Student: The target is Cysteine-rich DPF motif domain-containing protein 1 from Digenea, possibly just one domain of it. Its site mixes oily side chains with charged ones, so how does a nanobody cover the first kind without leaving the second buried and unpaired?

The target sequence: MSSNIGQELFHCGVCNFKIRYDYKGDSPPFFKKDVKLLEEAYCIRDPFADDNLGGIILGGDCNRCGRCVCVSQSCSSYYLKRYCRNCSKDINDDSAS

The starting nanobody: QVQLQESGGGLVQAGGSLRLSCAASGSTSDIASSGWYRQAPGKEREFVAAIYVFGSTRYADSVKGRFTISRDNAKNTVYLQMNSLKPEDTAVYYCAVYHAGRVSRVYWGQGTQVTVSS

Predicted starting complex, target first:
């Protein structure tokens, strides 16, 4: 458990949403069946779920600029990896050209 | 520390509607998700609805299409709109919130009685 990386506070660099997180990494201990994420993420527990997934992903660090961003479509996008809105825009432009 | 106060319960005839409110006070900035549970006499407390940090919702099958959970972040208040009420909805309804962080915990309200008569 990487409890000290990125402090305890999740802070989206696009929308300024802030909340403390429970875990950052790719193997959150509270997900059912030892789920391993495809990339590191900021996660919180979901004590209300009665399903197989015991947590929620808040967001991650942009894979181009490192900015911490939430999962909202207005703040980041996920294409193989997570990118903030600005970097996602650049990647899409590069692909289109 | 978080304190929760439910309101809006009462007696209503079947087919009627009620709106429950849950006002949170104290250390509310780290509330990651909120939910409603209910407990009928002689039964276990059961999940009713949840609303998550980014606005997605989840409902128990028994209330889907009749109940709606919502949240007003400015007022730190969670609502449960209950429509088309049935006698089997009779229970004490409890608000719960999940406070994320290093010492994560769930806080519960004291409950509000909902009674649905035929």
């Amino acid at each position: 458990m990487s409890s000290n990386i990125g402090q305890e506070l999740f802070h989206c660099g696009v929308c300024n949403f802030k909340i403390r997180y429970d875990y950052k990494g790719d193997s959150p201990p509270f997900f059912k069946k030892d789920v391993k994420l495809l990339e590191e993420a900021y996660c919180i527990r979901d004590p209300f779920a009665d399903d197989n997934l015991g947590g929620i992903i808040l967001g991650g660090d942009c894979n181009r600029c490192g900015r911490c961003v939430c999962v909202s479509q207005s703040c980041s996008s996920y294409y193989l990896k997570r990118y903030c809105r600005n970097c996602s825009k650049d990647i899409n432009d590069d692909s289109a050209s | 520390q978080v304190q929760l106060q439910e309101s809006g319960g009462g007696l209503v005839q079947a087919g009627g509607s009620l709106r429950l409110s849950c006002a949170a006070s104290g250390s509310t900035s780290d509330i990651a998700s909120s939910g409603w549970y209910r407990q009928a006499p002689g039964k276990e407390r059961e999940f009713v609805a949840a609303i998550y940090v980014f606005g997605s919702t989840r409902y128990a099958d028994s209330v889907k299409g009749r109940f709606t959970i919502s949240r007003d972040n400015a007022k730190n208040t969670v609502y449960l709109q209950m429509n088309s009420l049935k006698p089997e909805d009779t229970a004490v309804y409890y608000c719960a919130v999940y406070h994320a962080g290093r010492v994560s915990r769930v806080y519960w309200g004291q409950g509000t009685q909902v009674t649905v008569s035929s």

Tutor: At the start, binder Phe54 lies against target Phe17, Leu58, Cys70 and Val71, while binder Ser33, Tyr37, Ala50 and Ala96 surround target Phe48. Binder Tyr52 and Tyr98 hydrogen-bond to target Asp46 and Asp22, respectively. Numbering is sequential along each chain, with no antibody scheme. Every structure and every substitution's effect here is computed rather than measured. Each trial modifies the parent, the best design so far.

Student: What does Ile31Gly + Ser34Gly do in CDR1?

Tutor: Computed binding goes down. Both positions only graze the target before and after, yet the nanobody shifts, and its Tyr98 loses the hydrogen bond to target Asp22. The glycines may loosen the loop.

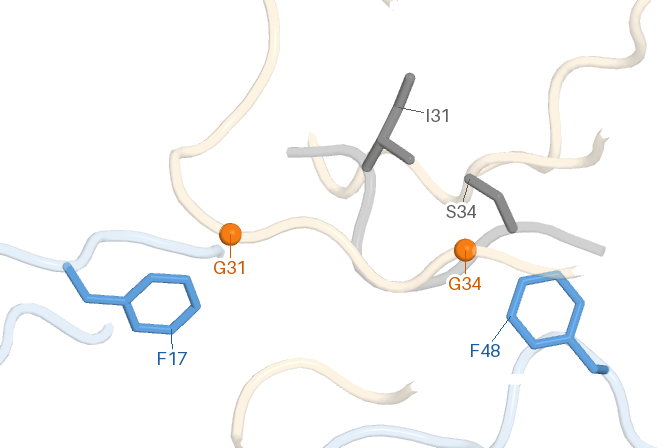
Ile31Gly + Ser34Gly near target Phe17 and Phe48, with old side chains gray, new ones orange and target residues blue. In every panel, a dashed line is a polar contact in that particular model; the discussion ignores those that don't recur across predictions.

Student: And Ser33Trp + Arg102His, in CDR1 and CDR3?

Tutor: Predicted affinity is far lower, and no reliable complex emerges. In the parent, Ser33 touches target Phe48 and Arg102 forms a salt bridge with target Glu8. Crowding by tryptophan or loss of the charge could be responsible.

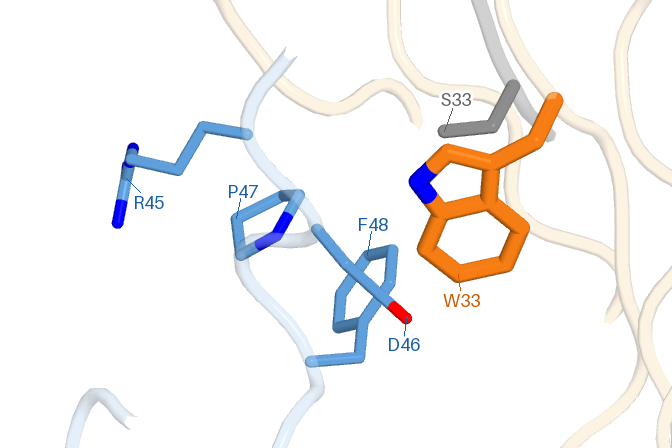
Ser33Trp beside target Asp46, Pro47 and Phe48.

Student: What about Ser33Tyr + Arg58His, which also changes CDR2?

Tutor: It is predicted to bind more weakly. Tyr33 reaches target Asp46 as well as Phe48, while His58 trades arginine's hydrogen bond to the target Phe48 backbone for one to target Asp51. The new contacts apparently do not repay what is lost.

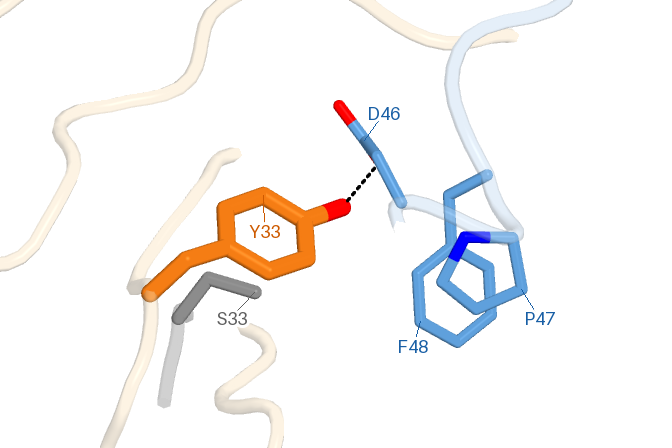
Ser33Tyr with target Asp46, Pro47 and Phe48.

Student: How does Arg58Met + Tyr98Trp fare?

Tutor: Computed binding goes down sharply, leaving no dependable placement. Methionine cannot donate arginine's hydrogen bond, and tryptophan in CDR3 may fit poorly where tyrosine meets target Asp22, Arg45 and Pro47.

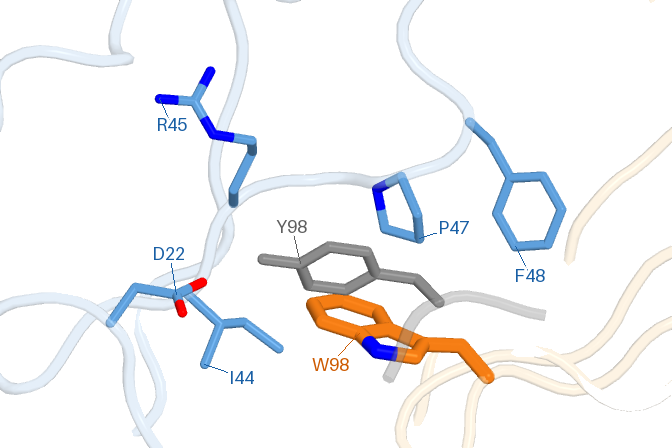
Tyr98Trp among target Asp22, Ile44, Arg45 and Pro47.

Student: Next is Tyr52Lys + Arg102Tyr, in CDR2 and CDR3.

Tutor: The pair is computed to be unfavorable. Lys52 still touches target Ile56, but bonds to the target Gly55 backbone instead of Asp46, so a nearby opposite charge does not guarantee a salt bridge. Tyr102 also gives up the pairing with target Glu8.

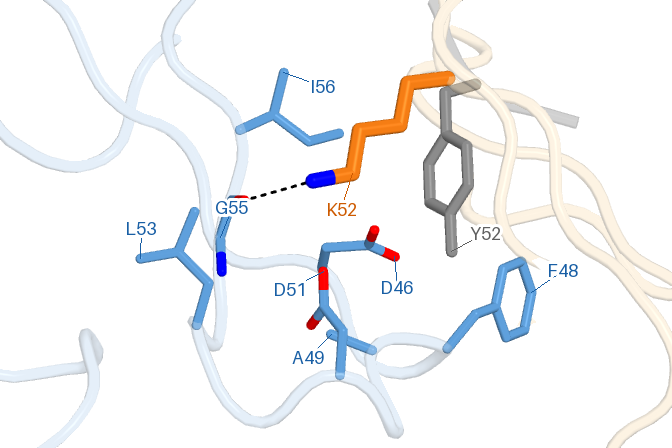
Tyr52Lys near target Asp46, Gly55 and Ile56.

Student: And Phe54His + Gly101Leu, in the same loops?

Tutor: Predicted affinity is much lower, with no trustworthy arrangement to inspect. Histidine is probably too polar for the patch around target Phe17 and Leu58. Leucine may also disturb the binder backbone where Gly101 bonds to target Asp22.

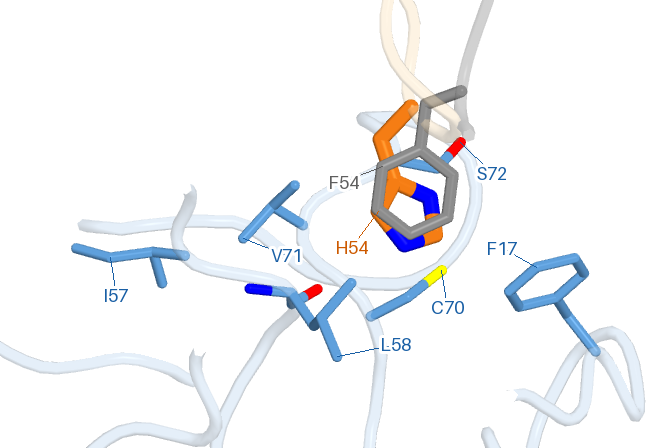
Phe54His facing target Phe17, Leu58, Cys70 and Val71.

Student: What happens with Ser33Ile + Ala100Gln, in CDR1 and CDR3?

Tutor: Computed binding goes up, and this becomes the parent. Ile33 keeps the contact with target Phe48 and adds Asp46. Where Ala100 hardly reaches the target, Gln100 rests on its Ile19 and Ile44 and hydrogen-bonds to its Asp22 and Arg20 backbone. Glutamine seems suited to this mixed surface, with a hydrocarbon stem and a polar tip, though either substitution could carry the gain.

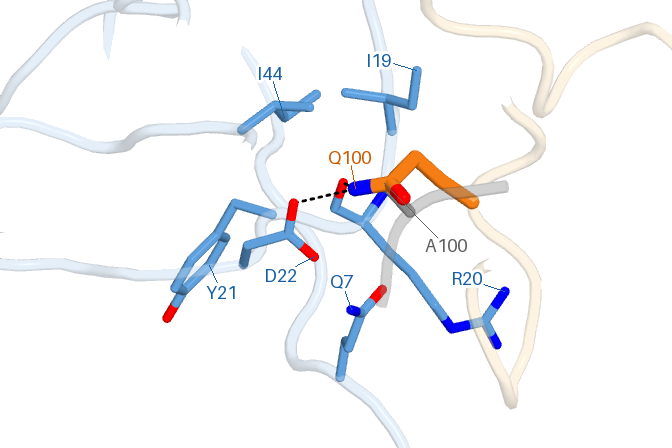
Ala100Gln among target Ile19, Arg20, Asp22 and Ile44.

Student: On that parent, what does Arg58Gly + Gly101Glu do?

Tutor: It is predicted to bind far more weakly. Gly58 loses the bond to the target Phe48 backbone and holds no lasting contact. Glu101 gains a hydrogen bond to target Arg20, but through its backbone, so the added charge finds no evident partner.

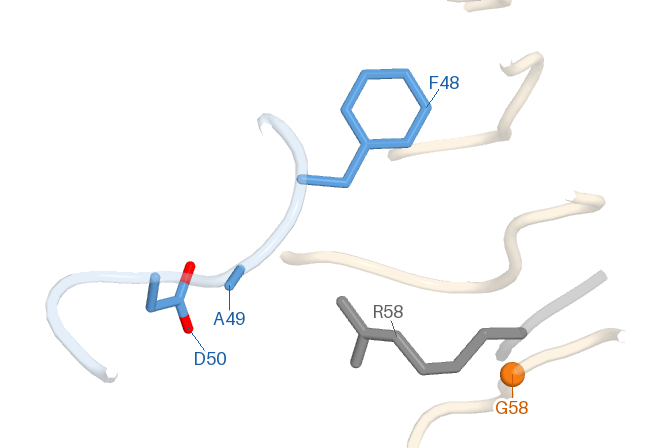
Arg58Gly beside target Phe48, Ala49 and Asp50.

Student: How about Phe54Met + Tyr98Ser?

Tutor: That is computed to be strongly unfavorable, and the docking becomes uncertain. Both rings disappear, one from the target's Phe17 patch and one from its Ile44, Arg45 and Pro47. Flexible methionine and small serine probably cover those surfaces less well.

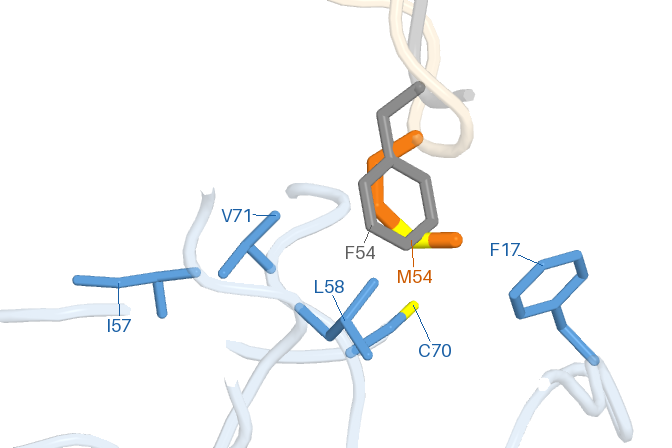
Phe54Met with target Phe17, Leu58, Cys70 and Val71.

Student: And Arg58Leu + Ser104Met?

Tutor: Computed binding goes down steeply, without a credible complex. Leucine cannot supply the hydrogen bond to the target Phe48 backbone. Ser104, in CDR3, only brushes target Asp22 in the parent, so methionine's role is unclear.

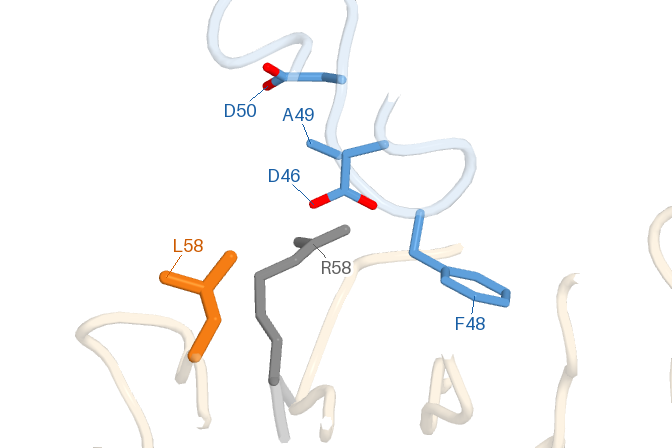
Arg58Leu near target Asp46, Phe48 and Asp50.

Student: What about Val53Lys + Arg58Val, both in CDR2?

Tutor: Predicted affinity is again far lower, and the nanobody's position is unresolved. A charge replaces the valine that sits against target Phe17, a likely mismatch, and arginine's hydrogen-bonding group is removed too.

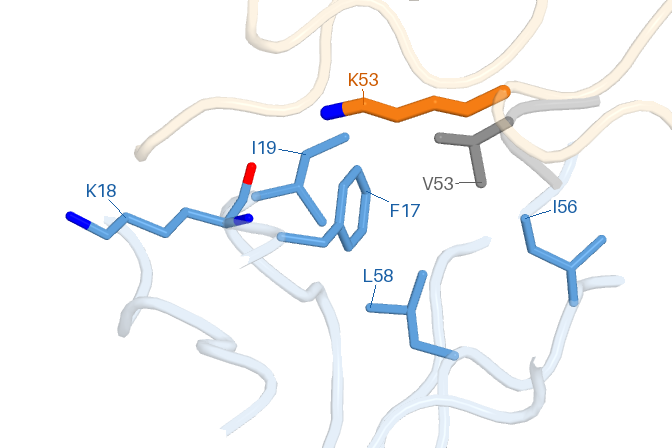
Val53Lys laid onto the parent's pose, near target Phe17, Ile19 and Leu58.

Student: The next trial is Ser29Asn + Asp30Ser, in CDR1.

Tutor: Computed binding is essentially unchanged, and the parent stays. Old and new residues alike only skim target Lys18 and Ile19, which suggests this edge tolerates small polar side chains.

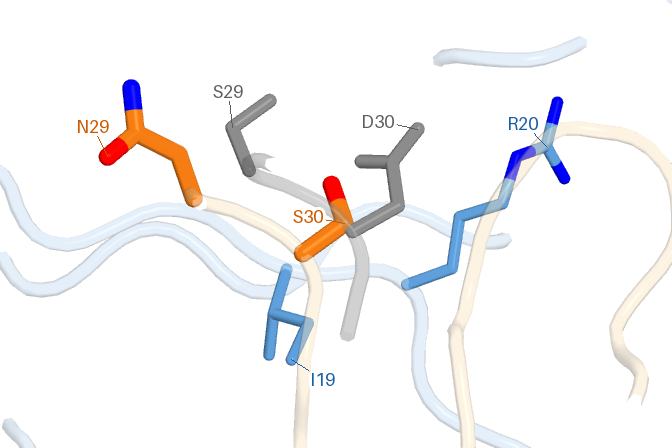
Ser29Asn + Asp30Ser beside target Ile19 and Arg20.

Student: And Ser29Asn + Gly101Arg?

Tutor: This variant is predicted to bind more weakly. Asn29 has no consistent contact, and Arg101, like the glycine, scarcely meets target Arg20. Since Ser29Asn also appears in the neutral trial, suspicion falls on placing arginine near another positive charge, but the contacts do not settle it.

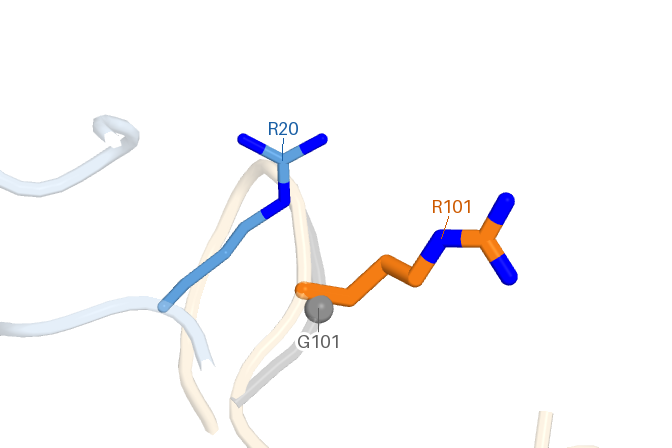
Gly101Arg near target Arg20.

Student: What does Arg102Pro + Ser104Gly do to CDR3?

Tutor: Predicted affinity is lower. Position 102 stays at the fringe of target Arg20, and position 104 loses a faint touch on target Asp22. These contacts explain little; altered loop flexibility is one possibility.

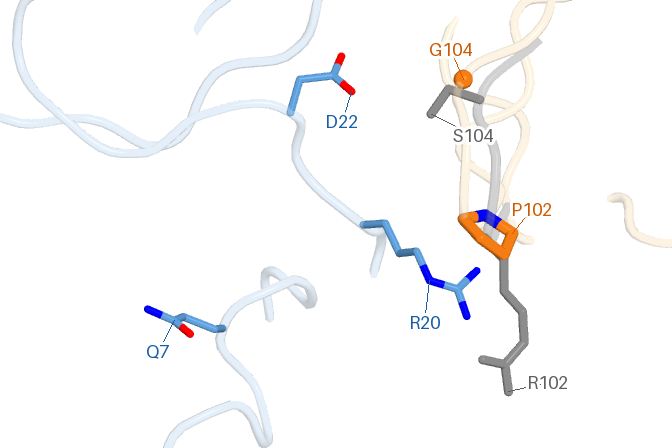
Arg102Pro + Ser104Gly with target Gln7, Arg20 and Asp22.

Student: How does Val53Ala + Ser104Asn compare?

Tutor: Computed binding goes down a long way, and no convincing pose remains. Alanine offers target Phe17 less surface than valine, and asparagine adds bulk near target Asp22, but neither clearly accounts for so large a drop.

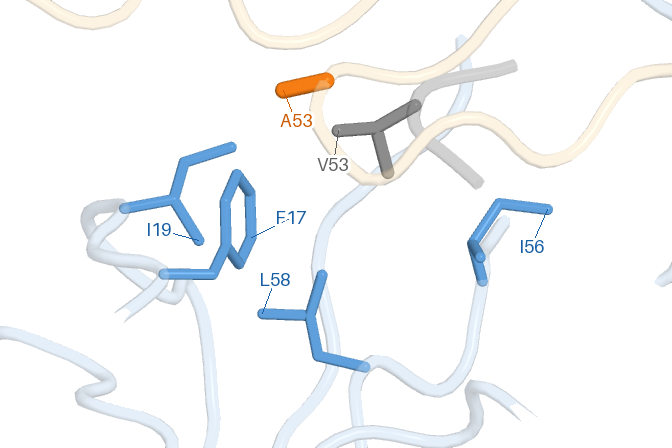
Val53Ala facing target Phe17, Ile19, Ile56 and Leu58.

Student: And Ala32Met + Tyr98Phe, in CDR1 and CDR3?

Tutor: It is predicted to bind more tightly and becomes the new parent. Ala32 contacts only target Ile44, whereas Met32 spans target Phe17, Ile19 and Ile44, all hydrophobic strand residues. Phe98 gives up the hydrogen bond to target Asp22 and the contact with Arg45, and lies against target Ile44, Pro47 and Phe48. Binder Gln100 still bonds to that aspartate, which may make the hydroxyl dispensable. The credit belongs to the pair.

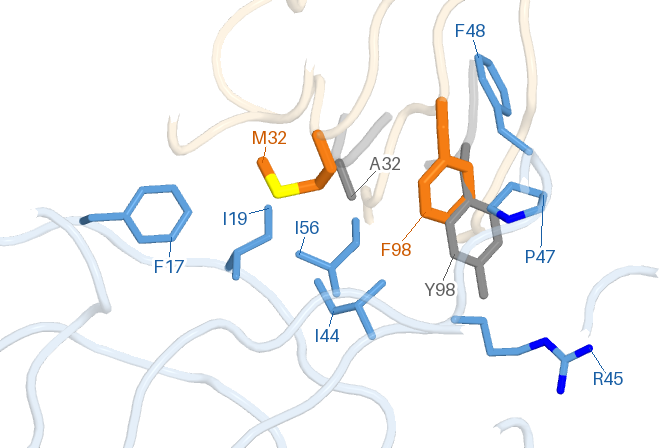
Ala32Met + Tyr98Phe among target Phe17, Ile19, Ile44, Pro47 and Phe48.

Student: From there, what about Asp30Tyr + Val106Tyr?

Tutor: The change is computed to be very unfavorable, with no secure docking. In the parent, Asp30 rests on target Ile19, and CDR3's Val106 on target Pro47 and Phe48. Tyrosine may be too large for either spot.

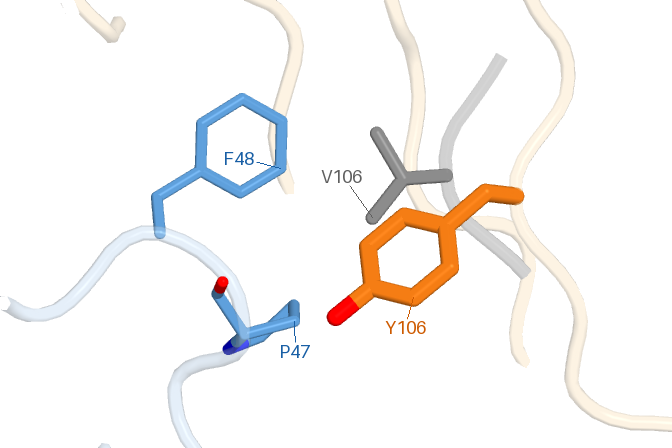
Val106Tyr beside target Pro47 and Phe48.

Student: And Asp30His + Arg58Gly?

Tutor: Predicted affinity is much lower, and the complex is too uncertain to read. This parent's Arg58 both bonds to the target Phe48 backbone and forms a salt bridge with target Asp50, and glycine has no side chain for either. Histidine near target Ile19 may add to the cost.

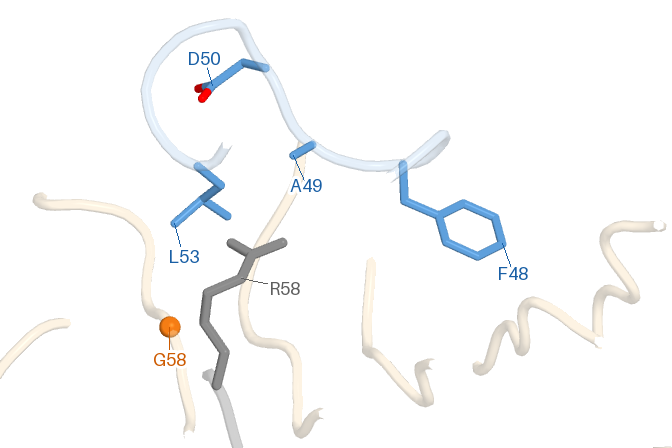
Arg58Gly with target Phe48, Ala49 and Asp50.

Student: What does Ile33Lys + Phe54Ile give?

Tutor: Computed binding goes down heavily. Lys33 gains a salt bridge with target Asp46 and a bond to the target Phe48 backbone, but loses isoleucine's packing against target Phe48 and Ile56. Ile54 keeps only target Val71 from the ring's broad patch. The nanobody shifts, and its Met32 leaves target Phe17 and Ile19. The new polar bonds seem a poor exchange for that hydrophobic contact.

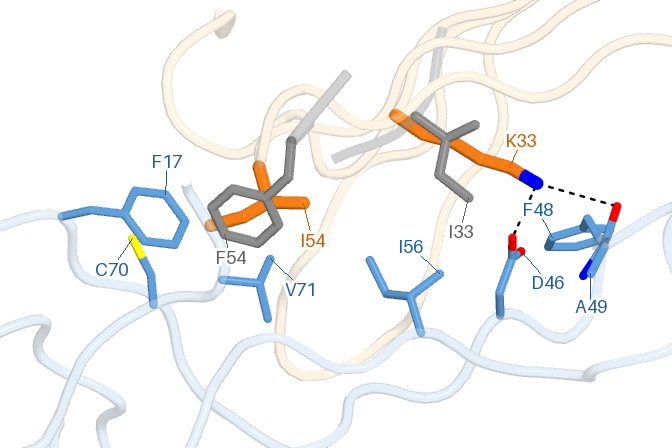
Ile33Lys + Phe54Ile among target Phe17, Asp46, Phe48 and Val71.

Student: Which design comes out best overall?

Tutor: The one carrying Ala32Met + Ser33Ile + Tyr98Phe + Ala100Gln. Its predicted affinity is far higher than the starting design's, with moderate confidence in the modelled interface.

Its sequence: QVQLQESGGGLVQAGGSLRLSCAASGSTSDIMISGWYRQAPGKEREFVAAIYVFGSTRYADSVKGRFTISRDNAKNTVYLQMNSLKPEDTAVYYCAVFHQGRVSRVYWGQGTQVTVSS

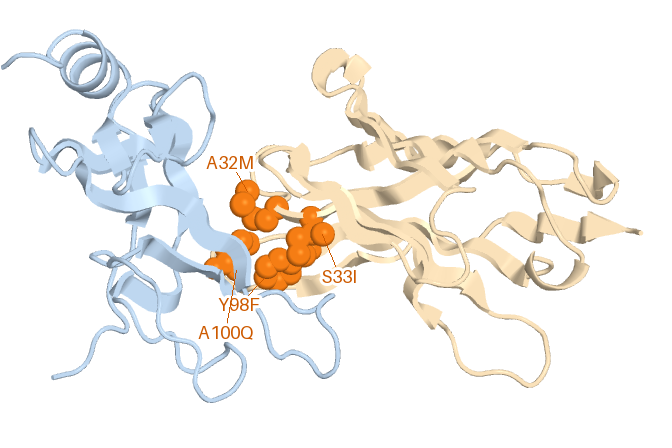
The final complex, with the target pale blue, the binder pale orange and side chains that differ from the start as orange spheres.

Student: So what does this target want from a binder?

Tutor: The predictions favor well-fitted hydrophobic side chains on its oily patches. Binder Phe54 covers the surface around target Phe17, Leu58 and Val71, and binder Met32 stretches across target Phe17, Ile19 and Ile44. Binder Ile33, Tyr37, Phe98 and Val106 gather around the target's Phe48 loop.

They also favor polar partners for the neighboring charges and backbone: binder Gln100 for target Arg20 and Asp22, binder Tyr52 for target Asp46, and binder Arg58 for target Asp50 and the Phe48 backbone.

Because substitutions come in pairs, each single-position rule is an inference. Still, every trial replacing binder Phe54, Arg58 or Gly101 lowers computed binding. The predictions also argue against large rings at binder positions 33 and 106, lysine at 33, 52 or 53, and new glycines in the loops. They favor extending hydrophobic coverage while keeping the target's nearby polar groups paired.